# Designing a minibinder for an NB-ARC domain-containing protein from Sapindales

Target sequence: MPAFSKIVLVESHFPPTLTHLSLSNTELMEDPMPALEKLPLLQVLKLKQNSYSGRKLTCGSHGFPNLKVLHLKSMLCLEEWTMGIGAMPKLECLIINPCPYLKKMHEQLWCVKSLNKFDCWWPQPELRQKLREFEDKEQCSIQLYPYGI

Starting binder: NEEEEEEEENMSFKDRKNLAELLKEAKKIFKDFKKLVKKKGKLSKKTVKEFIEKLADLYINKVKKIKSDLNRANKVARKMVAFMKKHVQ

Structure prediction before any mutation:
Amino acid sequence: MPAFSKIVLVESHFPPTLTHLSLSNTELMEDPMPALEKLPLLQVLKLKQNSYSGRKLTCGSHGFPNLKVLHLKSMLCLEEWTMGIGAMPKLECLIINPCPYLKKMHEQLWCVKSLNKFDCWWPQPELRQKLREFEDKEQCSIQLYPYGI
Amino acid sequence: NEEEEEEEENMSFKDRKNLAELLKEAKKIFKDFKKLVKKKGKLSKKTVKEFIEKLADLYINKVKKIKSDLNRANKVARKMVAFMKKHVQ
């Protein structure tokens, strides 16, 4: 059991001027997004290996008001990511590399008009199918590595 | 380079063993691909797709077993896939 399993992040743990945050090996058991989504100037968020061990990530309505870049990297337990209305209104770049158990992404992601780069590395077949359906519906190009010749 | 060094430094013994097995199996797939290229030059789109999917299935199944970040292994896979894509007829 990691020493940090009881840590719950709160907004006050971070300076309000923070623009870039990368979490790695923090071994959080609780979803960090409720605290992080409130950071008013956060532009880049990277959740890397062993940062969070839960199966669900959330994003509340209007969360992450200035976020431009989101990386979900080696999130080995993540199965589902949900978003509230108006979340991540400025998101430009989404990279998933890899999230081997991720199989469900919320429809509100399709409402993010600013998104112009969406790369998903090594998606499991179920996620790959869902991302292709999204791409067809929303005219958003998703790069599914290593596929596509 | 710095991420690759950090990755190795933080890797557990179990993860190192699983990574070595992943790279060994990936190299075998790539070796088989290179043998076909040496024999035939460019390969059909179907054949290249089959090799890419074989490599992808290997990576998908192995990343579930490795808790460490796989930046170096992903770089190796990217180079192999790029080589494969260059040899489509």
């Amino acid at each position: 059991m990691p020493a940090f399993s009881k840590i719950v992040l709160v907004e006050s743990h971070f300076p309000p001027t923070l623009t870039h945050l990368s979490l790695s090996n923090t071994e959080l058991m609780e979803d960090p997004m409720p605290a992080l989504e409130k950071l008013p100037l956060l532009q880049v968020l990277k959740l890397k290996q062993n940062s969070y061990s839960g199966r669900k990530l959330t994003c509340g309505s209007h969360g992450f008001p200035n976020l431009k870049v989101l990386h979900l990297k080696s999130m080995l337990c993540l199965e589902e990511w949900t978003m509230g209305i108006g979340a991540m209104p400025k998101l430009e770049c989404l990279i998933i590399n890899p999230c081997p158990y991720l199989k469900k992404m919320h429809e509100q992601l399709w409402c993010v008009k600013s998104l112009n780069k969406f790369d998903c590395w090594w998606p499991q077949p179920e996620l790959r199918q869902k991302l292709r359906e999204f791409e067809d519906k929303e005219q958003c190009s998703i790069q599914l590595y290593p596929y596509g010749i | 380079n710095e991420e690759e060094e950090e990755e190795e430094e933080n890797m557990s013994f179990k993860d190192r063993k699983n990574l070595a097995e992943l790279l060994k199996e990936a190299k075998k797939i790539f070796k088989d691909f290179k043998k076909l290229v040496k024999k035939k030059g460019k390969l059909s789109k179907k054949t290249v797709k089959e090799f890419i999917e074989k490599l992808a299935d290997l990576y998908i199944n192995k990343v579930k077993k490795i808790k460490s970040d796989l930046n170096r292994a992903n770089k190796v896979a990217r180079k192999m896939v790029a080589f494969m894509k260059k040899h489509v007829q």

All structures and binding effects here are computed rather than measured, and they may be mistaken.

## Round 1: Lys85→Leu

Q: Binder Lys85, in helix 3, hydrogen-bonds to the backbone of target Pro146 and Gly148. How does leucine compare?

A: The mutant is predicted to bind more weakly and is dropped. It cannot be placed reliably on the target, perhaps because leucine's side chain donates no hydrogen bonds.

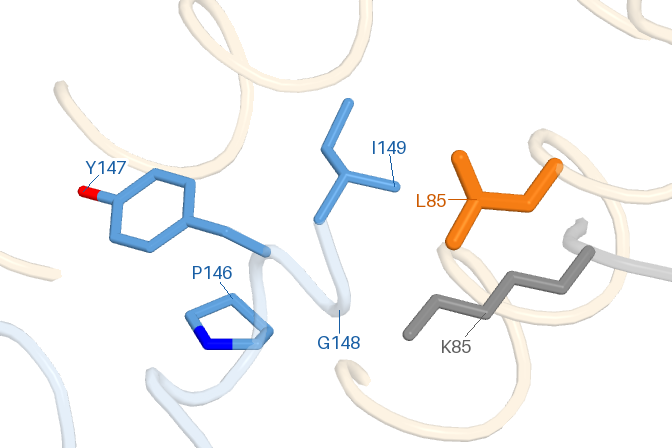
Lys85→Leu near target Pro146 to Ile149, with the old side chain gray, the new one orange and target residues blue. Throughout, dashed lines are the polar contacts of just the one model drawn; some don't hold up in repeat predictions, and the text doesn't count them.

## Round 2: Lys49→Glu

Q: Binder Lys49, in helix 2, rests against target Ile149. What does reversing its charge do?

A: The mutation is predicted to be advantageous and enters the parent sequence. Glu49 still touches Ile149, and binder Glu53 gains a salt bridge to target Arg128. Less positive charge nearby may favor that pairing.

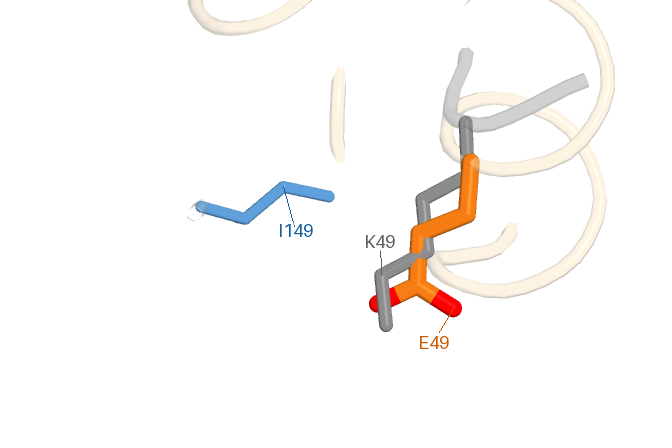
Lys49→Glu beside target Ile149.

## Round 3: Asn71→Asp

Q: Binder Asn71, in helix 3, hydrogen-bonds to target Lys73. What if it carries a negative charge?

A: Predicted binding is about unchanged, so the parent sequence stays. Asp71 forms a salt bridge with Lys73, but lost packing on target Leu76 and Trp121 may offset it.

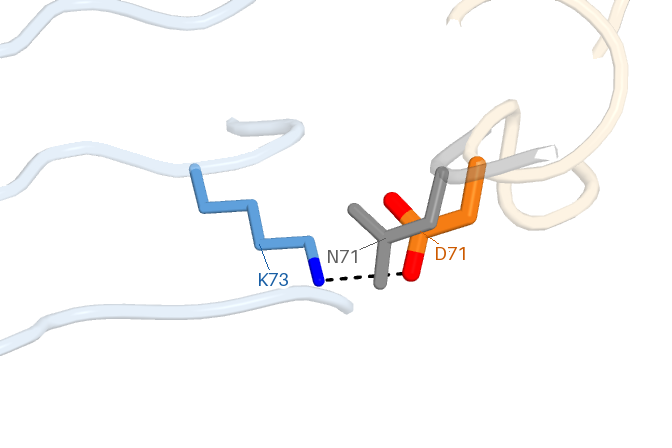
Asn71→Asp beside target Lys73.

## Round 4: Ile52→Leu

Q: Binder Ile52, in helix 2, contacts target Pro146 and Tyr147. Does moving its branch point matter?

A: Leucine is predicted to be damaging here and is set aside. It touches target Ile149 instead, and the binder loses its bonds to target Lys73, a distant change that may contribute.

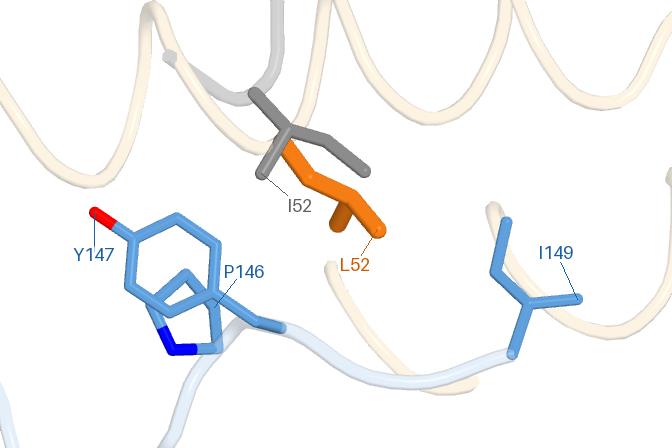
Ile52→Leu near target Pro146, Tyr147 and Ile149.

## Round 5: Tyr59→Met

Q: Binder Tyr59, in helix 2, lies against target Trp122. How does methionine fare?

A: It is predicted to bind more tightly and joins the parent sequence. Met59 keeps the Trp122 contact. Binder Ser68 and Leu70 gain contacts with target Gln49, Ser74 and Leu76, while the bonds to target Lys73 disappear. The flexible side chain may let the binder settle differently.

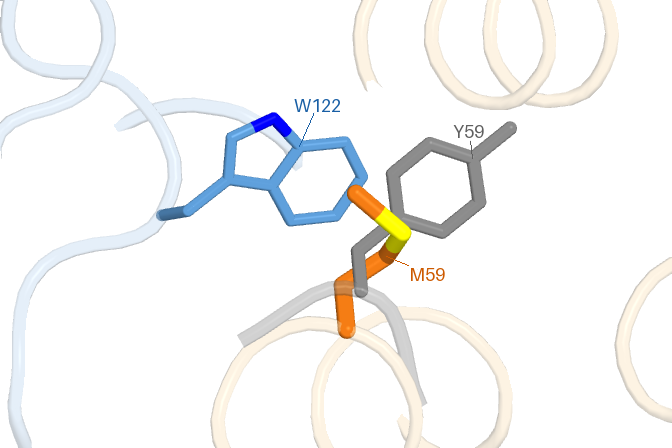
Tyr59→Met against target Trp122.

## Round 6: Glu53→Pro, Lys67→Asp, Lys85→Tyr

Q: Binder Glu53 pairs with target Arg128 and touches Tyr147, loop residue Lys67 grazes target Gln49 and Leu76, and Lys85 bonds to the target backbone. What happens when all three change?

A: The trio is predicted to bind much more weakly and is rejected. The binder shifts: Asp67 gains a backbone bond to Gln49, but Pro53 holds no lasting contact and Tyr85 only brushes the target. Lost polar anchors and a proline within helix 2 could both contribute.

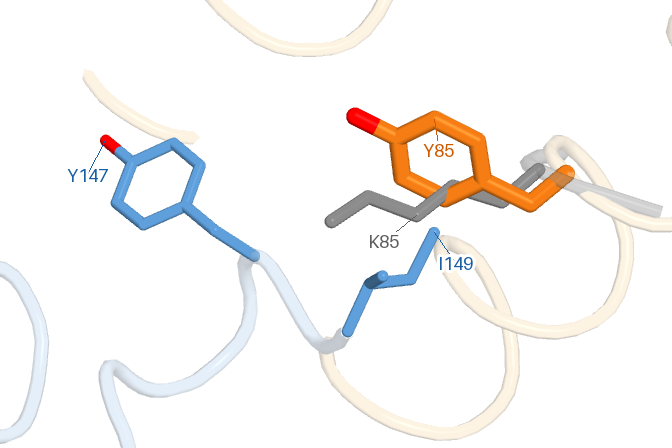
Lys85→Tyr near target Tyr147 and Ile149, with the old binder superimposed on the new pose.

## Round 7: Ile52→Leu, Leu70→Thr, Arg78→Phe

Q: Binder Ile52 now touches target Pro146 and Ile149. In helix 3, Leu70 covers target Ser74, Leu76, Pro98 and Pro100, and Arg78 lies on target Trp121. How do these replacements fare?

A: Together they are predicted to be very damaging, and none is kept. Leu52 retains only Pro146, Phe78 adds target Tyr145, and Thr70 scarcely reaches its patch. Threonine may be too small and polar there, though its effect is not isolated.

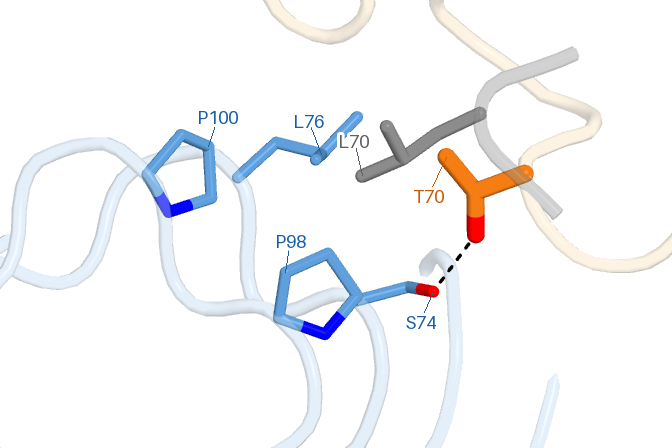
Leu70→Thr near target Ser74, Leu76, Pro98 and Pro100.

## Round 8: Ile60→Ala, Leu70→Phe

Q: Binder Ile60, in helix 2, contacts target Trp122, and Leu70 covers the patch around target Leu76. What if one shrinks and the other grows?

A: Much weaker binding is predicted, so the parent sequence stands. Ala60 loses Trp122, and Phe70 keeps most of its patch but loses target Ser74. A gap beside the tryptophan is one plausible cause.

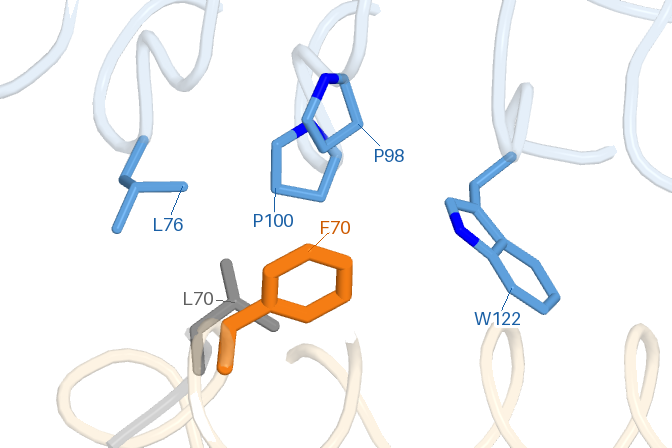
Leu70→Phe near target Leu76, Pro98, Pro100 and Trp122, with the old binder superimposed on the new pose.

## Round 9: Asn74→Asp

Q: Binder Asn74, in helix 3, hydrogen-bonds to target Asn97 and Trp122. Is aspartate equivalent?

A: This mutant is predicted to bind more weakly and is discarded. Both bonds persist, but contacts with target Gln49, Pro100 and Ile149 are lost elsewhere. Burying a charge beside uncharged partners may be costly.

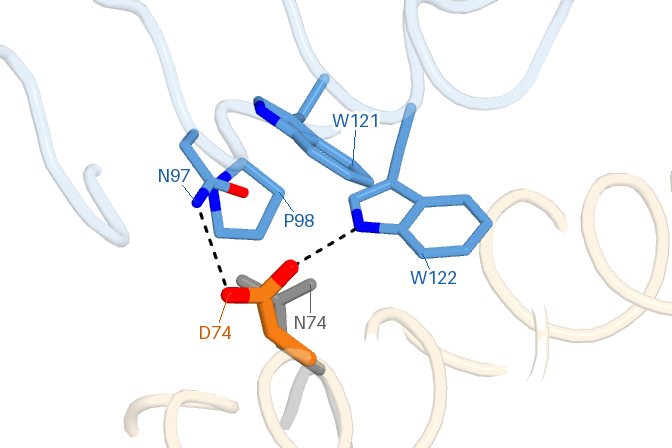
Asn74→Asp among target Asn97, Pro98, Trp121 and Trp122.

## Round 10: Ile52→Val, Ala56→Gly

Q: Binder Ile52 touches target Pro146 and Ile149, and Ala56, a helical turn away, meets target Trp122, Pro146 and Tyr147. What does trimming both do?

A: The pair is predicted to be severely damaging and is dropped. No dependable bound arrangement emerges. Both mutations remove nonpolar surface, and glycine may also loosen the helix.

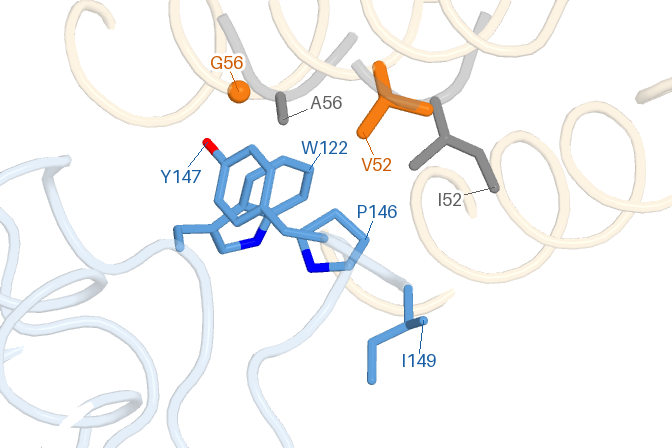
Ile52→Val and Ala56→Gly near target Trp122, Pro146, Tyr147 and Ile149.

## Round 11: Arg78→Lys

Q: Binder Arg78 lies on target Trp121. Can lysine stand in?

A: Weaker binding is predicted, and arginine stays. Lys78 also touches Trp121, so the contacts leave the difference unexplained.

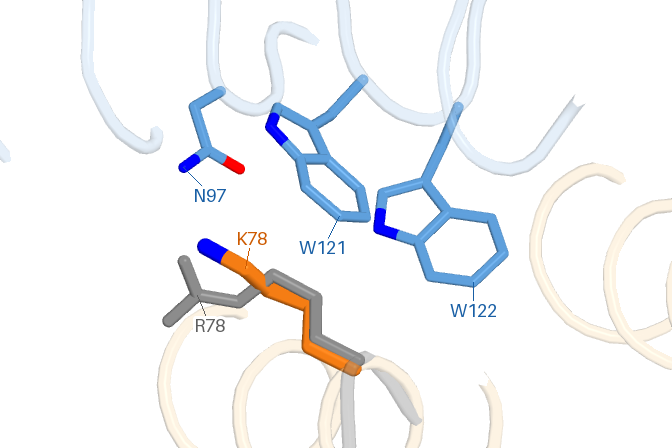
Arg78→Lys near target Asn97, Trp121 and Trp122.

## Round 12: Asp69→Asn, Arg78→Lys

Q: Binder loop residue Asp69 grazes target Gln49, and Arg78 contacts target Trp121. What happens when both change?

A: The pair is predicted to be tolerated, without gain, and is not adopted. Asn69 makes no stable contact, while Lys78 keeps Trp121 and now hydrogen-bonds to target Asn97, which may offset its earlier cost.

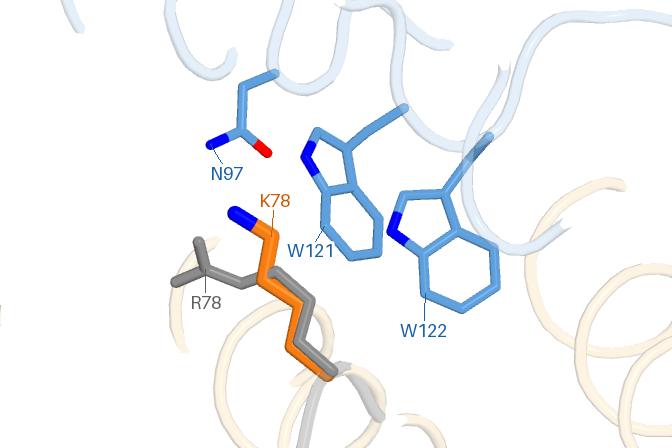
Arg78→Lys with target Asn97, Trp121 and Trp122.

## Round 13: Ile52→Leu, Asn71→Asp, Arg78→Lys

Q: Binder Ile52 touches target Pro146 and Ile149, Asn71 now bonds to target Gln49 and Ser74, and Arg78 lies on target Trp121. How do these mutations combine?

A: The combination is predicted to bind more tightly and becomes the parent sequence. Leu52 keeps Ile149, Asp71 holds Gln49 and Ser74, and Lys78 adds target Asn97. Binder Leu55 and Val81 gain packing on target Trp122, and Val81 also on Trp121. No mutation here helped alone in earlier rounds, so the benefit probably depends on context.

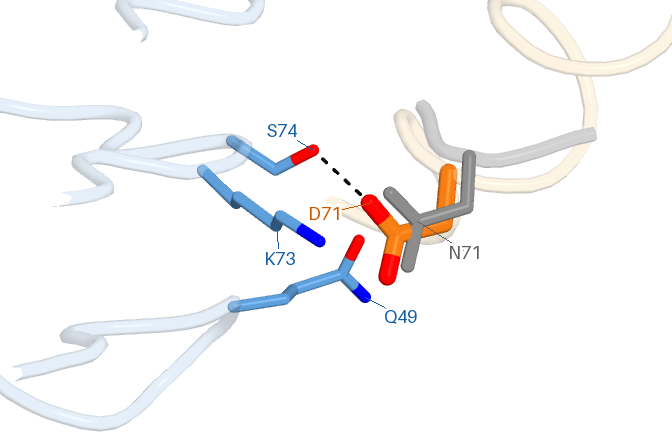
Asn71→Asp near target Gln49, Lys73 and Ser74.

## Round 14: Val81→Ile, Lys85→His

Q: In helix 3, binder Val81 contacts target Trp121, Trp122 and Pro146, while Lys85 bonds to the backbone of target Pro146, Tyr147 and Gly148. What do isoleucine and histidine do?

A: They are predicted to be highly damaging together and are rejected. Ile81 loses Trp121, and His85 bonds only to Pro146. Histidine may lack the reach of lysine, though either mutation could be responsible.

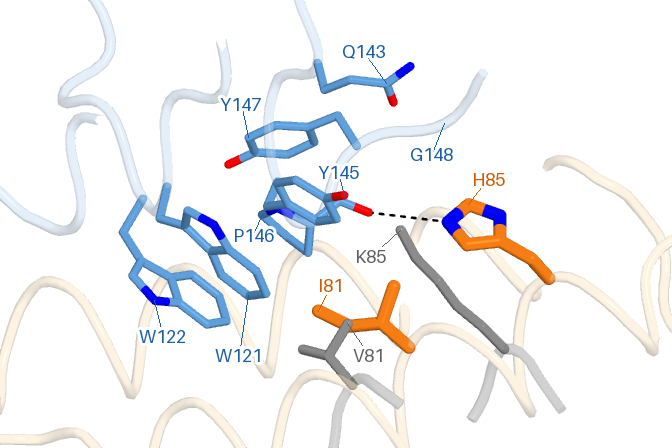
Val81→Ile and Lys85→His near target Trp121, Trp122 and Tyr145 to Gly148.

## Round 15: Ala56→Val, Asn74→Trp

Q: Binder Ala56 meets target Trp122, Pro146 and Tyr147, and Asn74 bonds to target Asn97 and Trp122. What does added bulk do?

A: This design is predicted to bind far more weakly and is not kept. Val56 retains its partners, but Trp74 trades its hydrogen bonds for packing. Binder Ile60 loses Trp122, suggesting crowding.

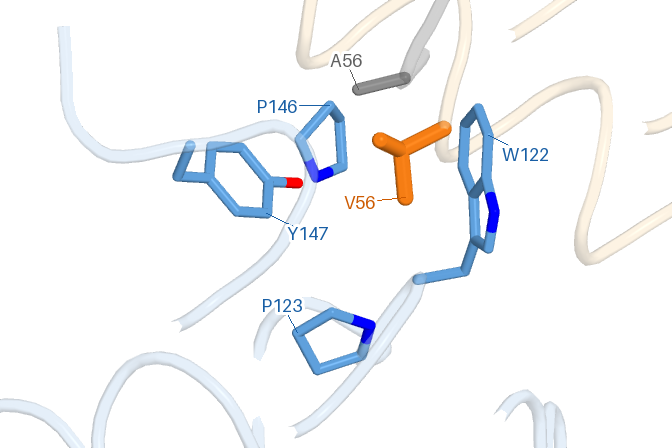
Ala56→Val among target Trp122, Pro123, Pro146 and Tyr147.

## Round 16: Asp69→Asn, Lys78→Phe

Q: Binder Asp69 brushes target Gln49, and Lys78 touches target Trp121 and bonds to Asn97. How does making both neutral work out?

A: Predicted binding is weaker, so the parent sequence remains. Asn69 still brushes Gln49, and Phe78 keeps only Trp121. Binder Val81 loses Trp121, possibly because the rigid ring intrudes.

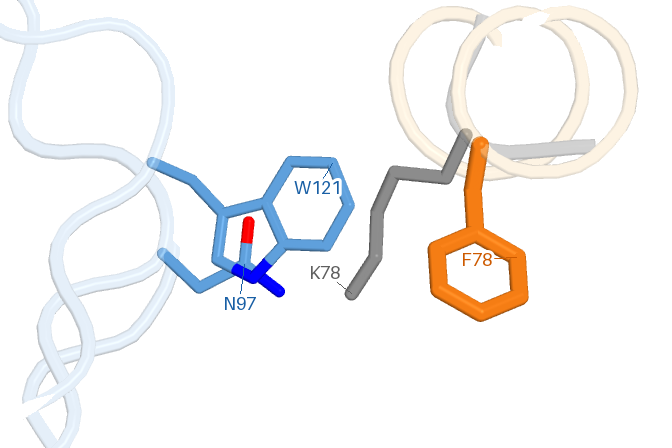
Lys78→Phe near target Asn97 and Trp121.

## Round 17: Val63→Phe, Lys78→Met

Q: Binder Val63, in helix 2, touches target Pro100, and Lys78 contacts target Trp121 and Asn97. What do phenylalanine and methionine bring?

A: The pair is predicted to be advantageous and enters the parent sequence. Phe63 spans target Pro98, Pro100 and Trp122, while Met78 keeps Trp121 without the Asn97 bond. Broader nonpolar packing may explain the gain, but neither mutation is tested alone.

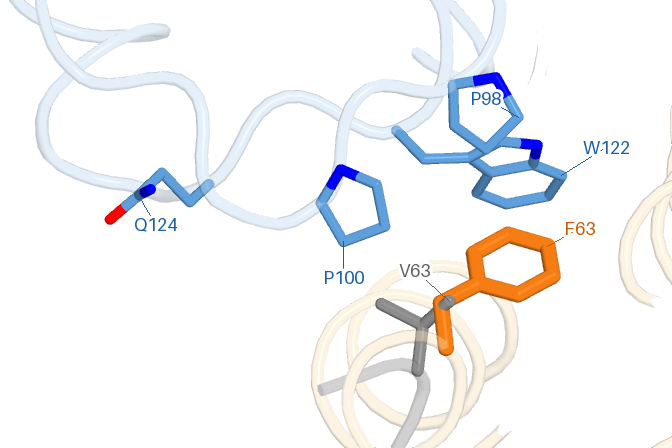
Val63→Phe among target Pro98, Pro100, Trp122 and Gln124.

## Round 18: Glu53→Gln, Asn74→Phe, Ala77→Ile

Q: Binder Glu53 pairs with target Arg128, Asn74 bonds to target Asn97 and Trp122, and Ala77, in helix 3, sits against Trp122. What follows from replacing all three?

A: Much weaker binding is predicted, and the mutations are dropped. The binder's placement becomes uncertain. Lost polar bonds and crowding at Trp122 are both plausible causes.

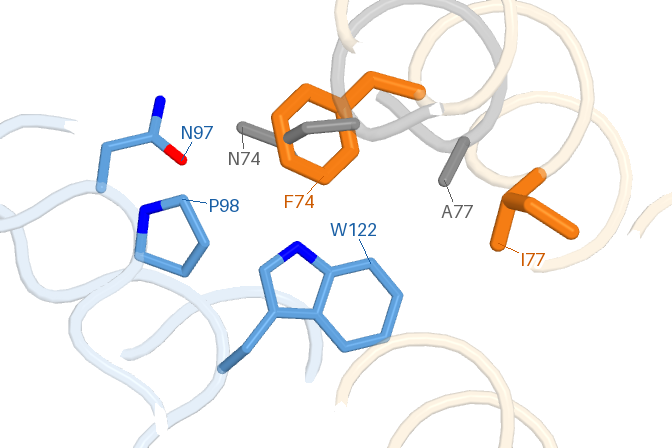
Asn74→Phe and Ala77→Ile near target Asn97, Pro98 and Trp122.

## The resulting design

The best design, from round 17, carries Lys49→Glu, Ile52→Leu, Tyr59→Met, Val63→Phe, Asn71→Asp and Arg78→Met. It is predicted to bind far more tightly than the starting binder, with a confidently modelled interface.

Final binder: NEEEEEEEENMSFKDRKNLAELLKEAKKIFKDFKKLVKKKGKLSKKTVEEFLEKLADLMINKFKKIKSDLDRANKVAMKMVAFMKKHVQ

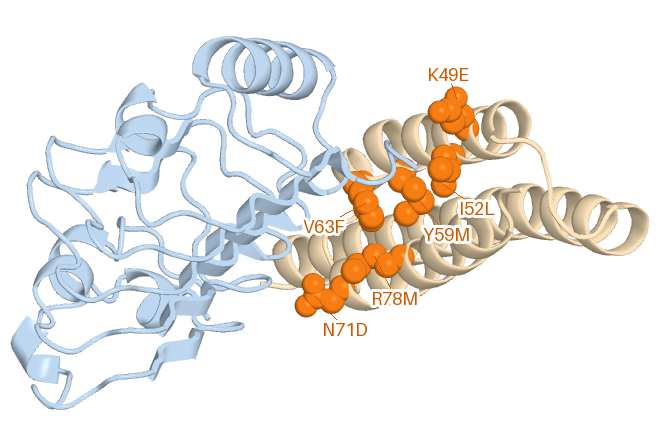
The final complex, with the target pale blue, the binder pale orange and side chains changed from the start as orange spheres.

## What this target wants from a binder

The predictions favor close nonpolar packing around target Trp122, supplied by binder Leu55, Met59, Ile60, Phe63 and Val81, with small alanines at 56 and 77. Binder Met78 covers target Trp121, Leu70 meets target Ser74 and Leu76, and Val48, Leu52 and Val88 gather around target Ile149.

The favored polar anchors are binder Lys85 for the backbone of target Pro146 to Gly148, Glu53 for target Arg128, and neutral Asn74 for target Asn97 and Trp122. Glutamate is preferred to lysine at binder position 49, while the choices at 52, 71 and 78 appear to depend on context.

The predictions argue against replacing Lys85 or Asn74, each of which suffers from a single mutation. With less certainty, since these mutations come in groups, they also discourage changing Glu53, shrinking Ile60, resizing Ala56 or Leu70, enlarging Ala77 or Val81, and placing phenylalanine at 78.